The target is a polymer-forming cytoskeletal protein from Desulfovibrionaceae. Its site consists of short beta strands, their adjoining loops and a long C-terminal tail.

Target sequence: MAGKDMINAFLGAGAVFEGQLRFKGMVRIDCSFTGVIHSEGTLILGEKARVEGEIVVEQLVSNGTVIGNVTARNKATLQKNSKLVGNLATPYLDVEEGALLEGQVTMKRDGGVTANVPAPTSFDAASLPDVADQDDDAEAPKKKGWFKR

Starting minibinder, 94 residues: SRARYRFRFYVDPDDPNLIYLEVMDEDGFDPQEVLLVDLRNPEERGRGEFTYRGVTFSYRWYRYRDEDGRRMVKLELFLKGESRPLLSLDFDLN

In silico complex, binder last:
Amino acid sequence: MAGKDMINAFLGAGAVFEGQLRFKGMVRIDCSFTGVIHSEGTLILGEKARVEGEIVVEQLVSNGTVIGNVTARNKATLQKNSKLVGNLATPYLDVEEGALLEGQVTMKRDGGVTANVPAPTSFDAASLPDVADQDDDAEAPKKKGWFKR
Amino acid sequence: SRARYRFRFYVDPDDPNLIYLEVMDEDGFDPQEVLLVDLRNPEERGRGEFTYRGVTFSYRWYRYRDEDGRRMVKLELFLKGESRPLLSLDFDLN
């Protein structure tokens, strides 16, 4: 059990869970869960997963259904079969086409506003970033959620 | 059938007023960055277009306050000429 990248738990299809789940590392869920999920690690939701309640994790990778509120402190990835109904707080949001998100997104800001001298108004299209480079890394600071448990 | 895409939304790490989009192919390759919103601009709404791999996207955004007085931006992203958005997001600015 000394693996550095091992899945700490696997909640398989056909199960139904209610309550609180707390973990470190990585957990994969392929079943129904109702309640609160809290972790400093990664939650992976398979296509058959259905989570109702509150999720507070460092990373979420979802291909399943979530109903409720999600805080992904570092990054949320909504894969093509995912559906999220509720609120999502995350500094980085990857969305594959096909994913459904119904609700509000909170992206972390430091709460401060830089100097408030307005830039000249321009067409946003006139400032198109036209550099196509796929080498960007997408790490982000944490966010805060709407609900508490 | 048409190409599918992946979209990444984030706030500039050095400026919390800048909301960016990275558009990528379905597999996550060939990212193109687009500045969607500059919150320091006092305008209540905006729109724009960009082209990725020959396909034109359009977007629009507008500010509003929700029932609790939180500052919000609604953003809608469209594929060329379509009235149904590919993605609609409500950003909480607080």

At the outset, the binder's first strand pairs with the backbone of target L93 and V95, and its seventh with that of target V105. Binder arginines R2, R6 and R8 form salt bridges with target E97, E96 and D94, respectively. All structures and outcomes here are computed, not measured. Each design alters the running best, initially this starting binder.

The first design makes the loop swap Y5F, and all told, it is predicted to bind the target more weakly. Both residues hydrogen-bond to target E97 through their backbone. The binder sits differently without the tyrosine hydroxyl, but the contacts do not explain the loss.

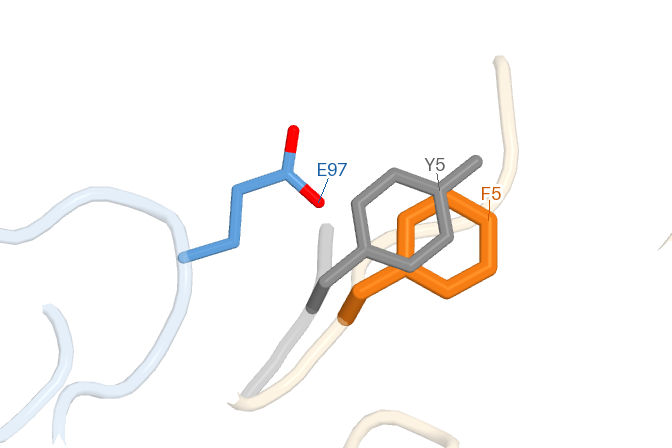
Y5F beside target E97, with the old side chain gray, the new one orange and the target blue. Throughout, dashed lines are the polar contacts of just the one model drawn; the text follows the consensus of the predictions, so the two can differ.

After E22K, in the second strand, the predicted affinity is lower. Neither glutamate nor lysine keeps a lasting hold on the target. The binder moves, and its N94 gains a backbone hydrogen bond to target K108, which leaves the cost of this charge reversal unexplained.

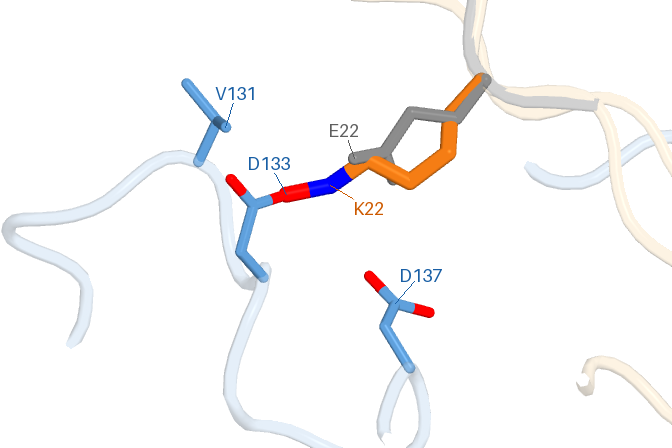
E22K with target V131, D133 and D137.

Here's what L89H, in the seventh strand, does to this binder: it lowers modelled affinity. Leucine rests against target L93 and L101, whereas histidine reaches only L101. A polar ring probably suits this greasy patch poorly, even though binder R6 gains a salt bridge to target D94.

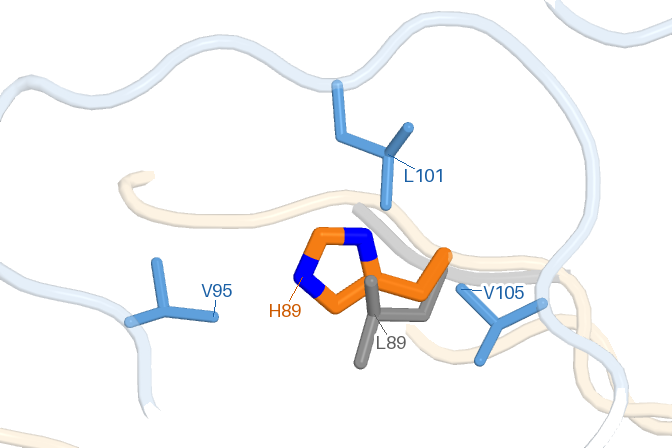
L89H among target V95, L101 and V105.

Predicted binding under Y20M and L87I together is improved. Position 20, in the second strand, has no regular partner before or after, while position 87, in the seventh, stays against target V95. As the binder resettles, its R4 hydrogen-bonds to the backbone of target E97 and its F9 meets target V95. That snugger fit may be the reason, though neither swap can be credited alone. Both enter the running best.

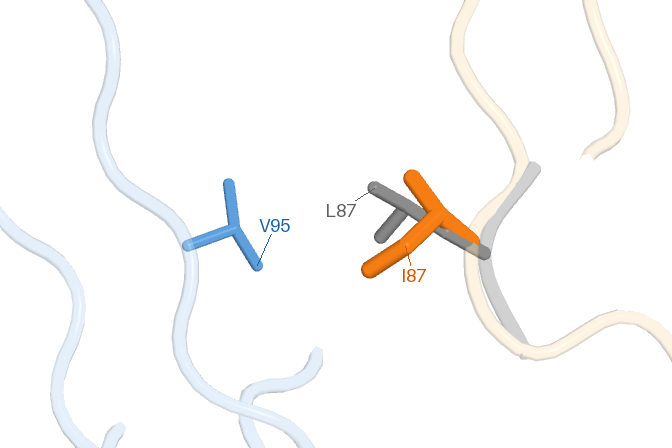
L87I beside target V95.

All told, the design with L89F and D90N is expected to bind more weakly. Phenylalanine adds target V105 to leucine's partners. Asparagine keeps the backbone pairing but trades contact with target Q104 for a hydrogen bond to the backbone of target G103, while binder R70 bonds to Q104. Added contacts need not help: the bulkier ring or the lost negative charge may outweigh them.

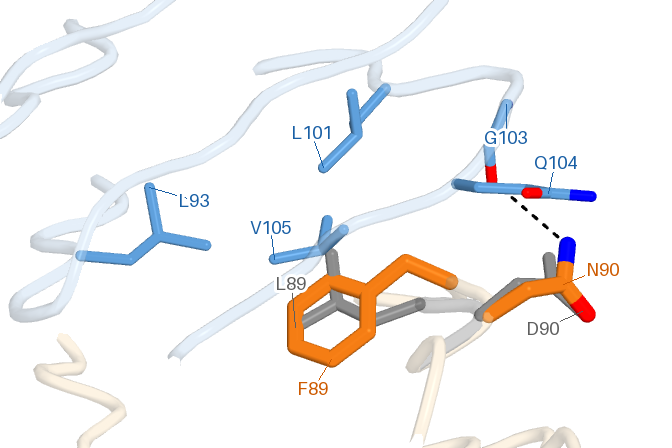
L89F and D90N with target L93, L101, G103, Q104 and V105.

After R2N with D90K, the computed affinity is much lower. Asparagine gives up the salt bridge to target E97, and binder R4 and Y5 lose hydrogen bonds there too. Lysine only grazes target Q104, V105 and V117, losing aspartate's backbone pairing. Both parts of the interface seem to loosen, so the blame cannot be divided.

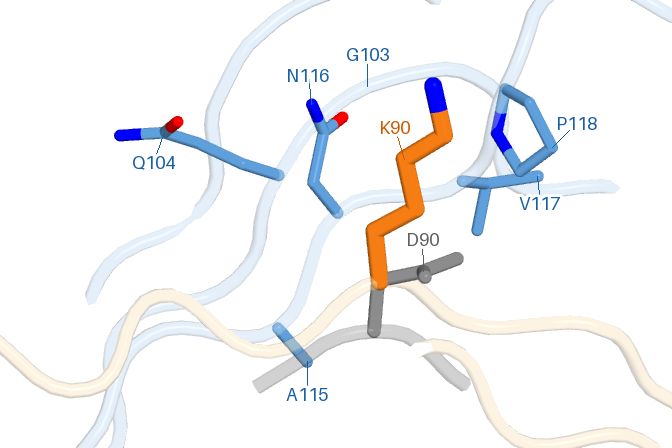
D90K with target G103, Q104 and the stretch from A115 to P118.

Here's what F7Q does: it sharply lowers predicted affinity. Binder F7 lies in the first strand, paired with the backbone of target V95, and with glutamine the binder cannot be placed reliably. Glutamine offers the same backbone groups, so the hydrophobic ring may be what holds this strand in position.

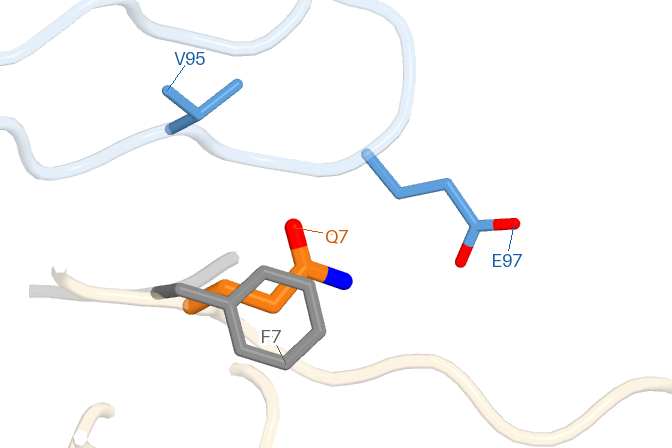
F7Q with target V95 and E97.

Modelled binding under R2D is severely impaired. The salt bridge to target E97 disappears, binder R4 and Y5 lose contacts with that glutamate, and R4 ends up near the like charge of target K80. An acid at position 2 plausibly unsettles the binder's whole N-terminal loop.

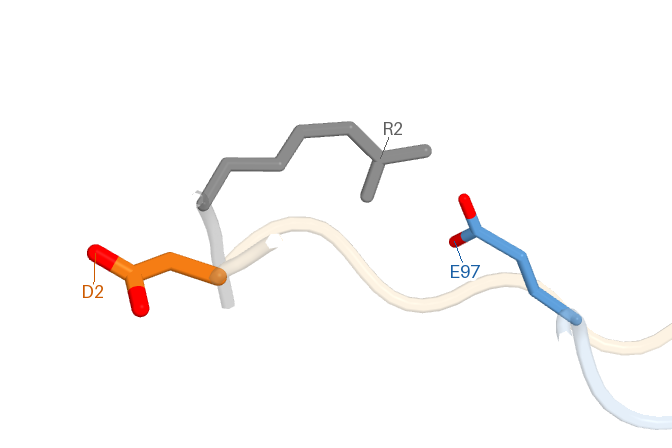
R2D with target E97.

All told, the D90S design is predicted to bind far more weakly. Serine retains both the contact with target Q104 and the backbone pairing with target V105, although the binder moves. These contacts do not explain so large a loss, but every replacement tried here removes a negative charge, which may matter.

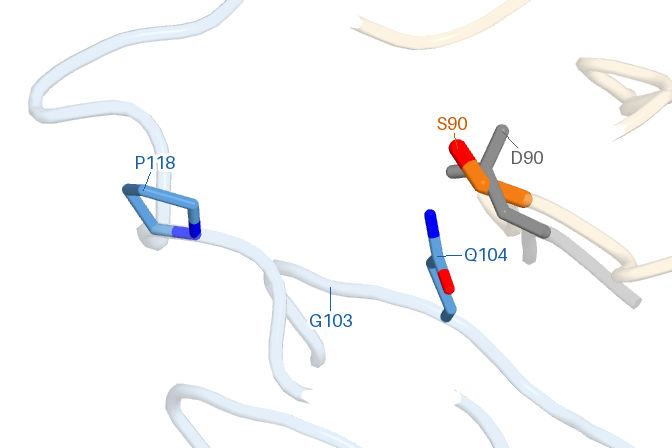
D90S with target G103, Q104 and P118.

After R2Q, the expected affinity is much lower. Glutamine is long and polar but uncharged, and it does not hold target E97 as arginine does. Binder R4 also rearranges its hydrogen bonding to that residue. Since a neutral residue, like aspartate, carries a heavy cost, losing the positive charge seems sufficient to do the damage.

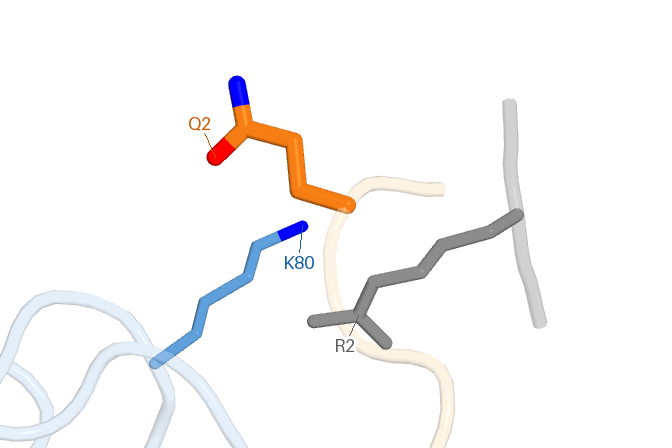
R2Q with target K80.

Here's what R2L and S88R do together: they greatly lower computed affinity. Beforehand, binder R2 bridges to target E97, and S88, in the seventh strand, just brushes target L101. Afterwards, no dependable arrangement of the complex emerges. The missing salt bridge is a likely contributor, but the effect of S88R cannot be separated out.

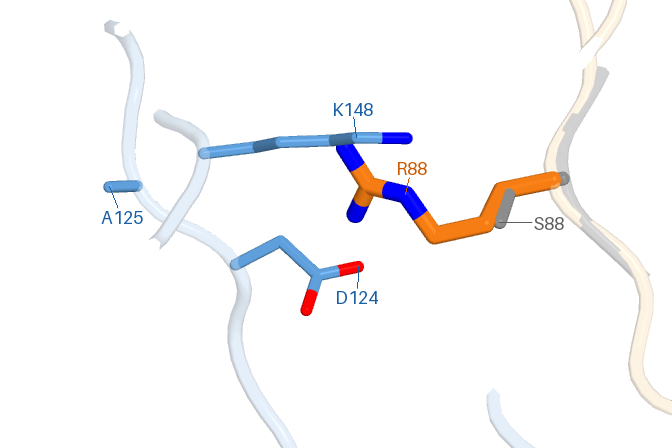
S88R overlaid on the earlier complex, with target D124, A125 and K148.

Predicted binding under R2S with R47Q is heavily impaired. Serine loses the salt bridge to target E97, and glutamine, in the fourth strand, loses one to D136 in the target's tail. Binder Y5 and R6 also shed contacts, and R4 again approaches target K80. This resembles the other R2 swaps, though R47Q may contribute.

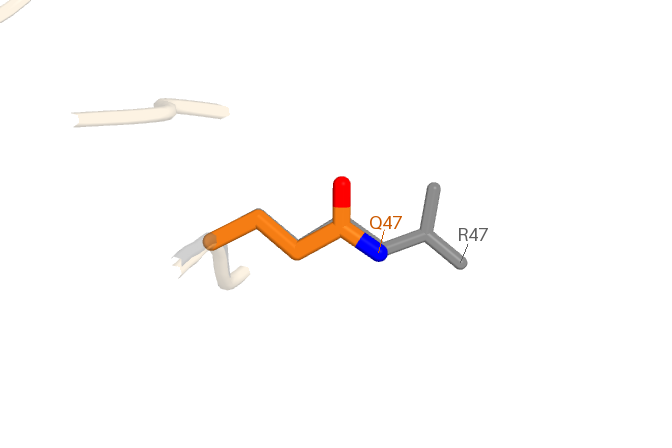
R47Q, with no target residue near enough to be drawn.

All told, the design with R6T and L93E is modelled as binding more weakly. Threonine still touches target E96 but cannot form arginine's salt bridge, a plausible cause. Binder position 93, in a loop, has no consistent partner either way. A new contact between binder L35 and target W146 does not make up the difference.

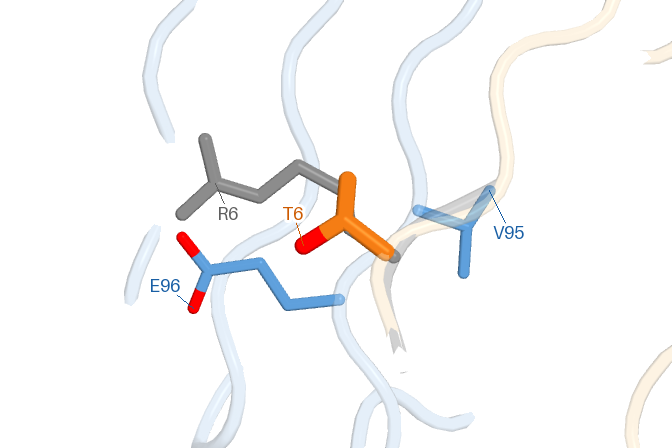
R6T beside target V95 and E96.

After the loop swap P16V, the predicted affinity is higher. Proline has no lasting contact with the target, while valine lightly brushes target V113 and N116 as the binder repositions. Such faint contact is a thin explanation, and freeing the loop from proline's rigid ring may also help. P16V joins the running best.

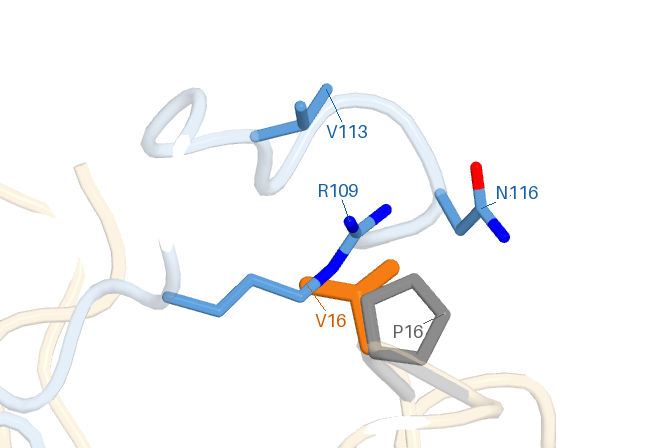
P16V with target R109, V113 and N116.

Here's what F9T does to this binder: it lowers expected affinity steeply. Binder F9, in the first strand, pairs with the backbone of target L93 and nestles against target V95 and M107. With threonine, the binder finds no convincing position on the target. A small polar side chain probably cannot cover that hydrophobic surface as the ring does.

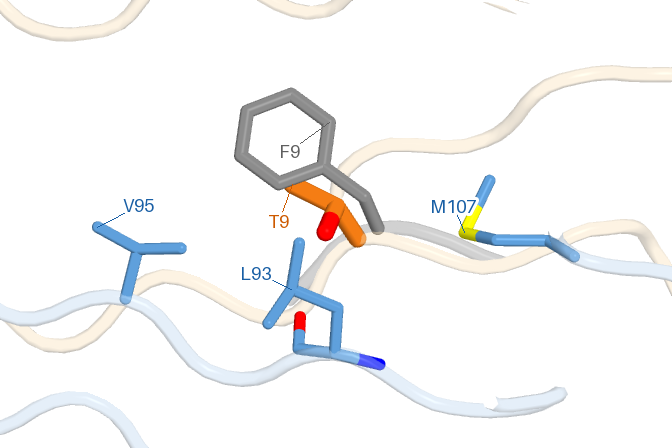
F9T overlaid on the earlier complex, with target L93, V95 and M107.

Computed binding under R6N is greatly impaired. Asparagine lies against target E96 without arginine's salt bridge, and renewed contact between binder D90 and target Q104 does not compensate. As with R6T, merely touching the glutamate seems a poor substitute for pairing with its charge.

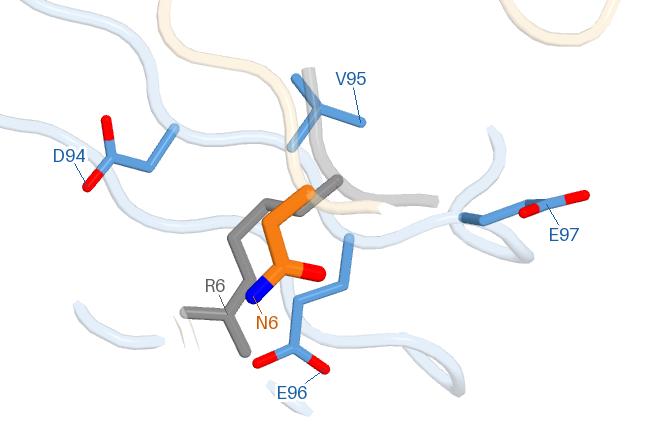
R6N alongside target D94, V95, E96 and E97.

All told, the R47E design is predicted to bind about as well as the running best, which keeps arginine. Since P16V, binder R47 no longer holds target D136, and glutamate finds no stable partner either. That is probably why this position tolerates a charge reversal.

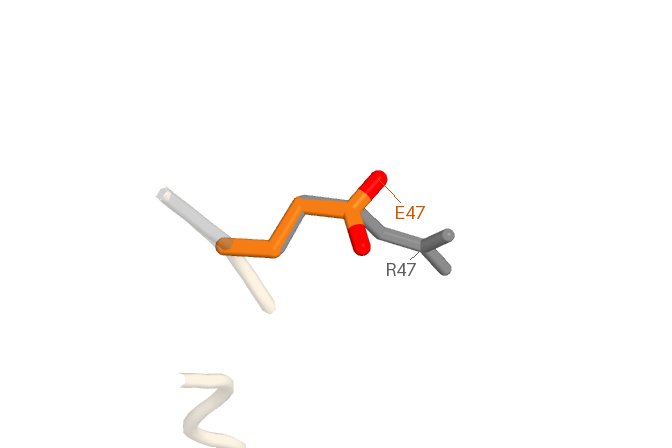
R47E, with no target residue within drawing distance.

After F91V, the modelled affinity is higher. In the seventh strand, phenylalanine touches target V105 and M107, whereas valine keeps only M107, and binder L89 also leaves target L101. Lost contacts do not explain a gain, though valine's preference for beta strands or its smaller size may help the strand settle. The swap is kept.

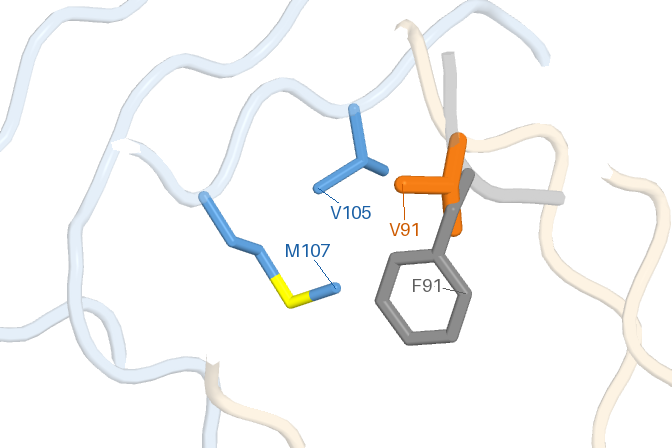
F91V beside target V105 and M107.

The best design overall carries P16V, Y20M, L87I and F91V. It is predicted to bind far better than the start, with a confidently modelled interface.

Final sequence: SRARYRFRFYVDPDDVNLIMLEVMDEDGFDPQEVLLVDLRNPEERGRGEFTYRGVTFSYRWYRYRDEDGRRMVKLELFLKGESRPLISLDVDLN

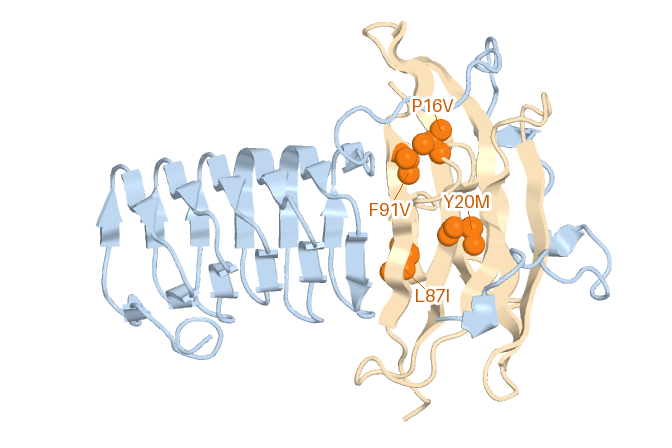
The final complex, with the target pale blue, the binder pale orange and side chains that differ from the start as orange spheres.

The predictions favor a binder that pairs backbones with this target, through binder F7 and F9 against target V95 and L93, and binder D90 and D92 against target V105. They favor phenylalanine at binder positions 7 and 9 and aspartate at 90. The target's acidic E97 and E96 call for arginines at positions 2 and 6, while binder R8, never varied, bridges to target D94.

Against target V95, L93 and M107, the predictions prefer modest aliphatic side chains, namely binder I87, L89 and V91, with I87 tested only alongside M20. Valine also suits loop position 16. In the final model the target's tail lies across further binder strands, with binder Y62 against target F123 and L128 and binder R60 bridging to target D130, though neither is tested. The changes to avoid are removing the charge at binder positions 2, 6 or 90, putting polar residues at 7, 9 or 89, and adding bulk simply to gain contacts.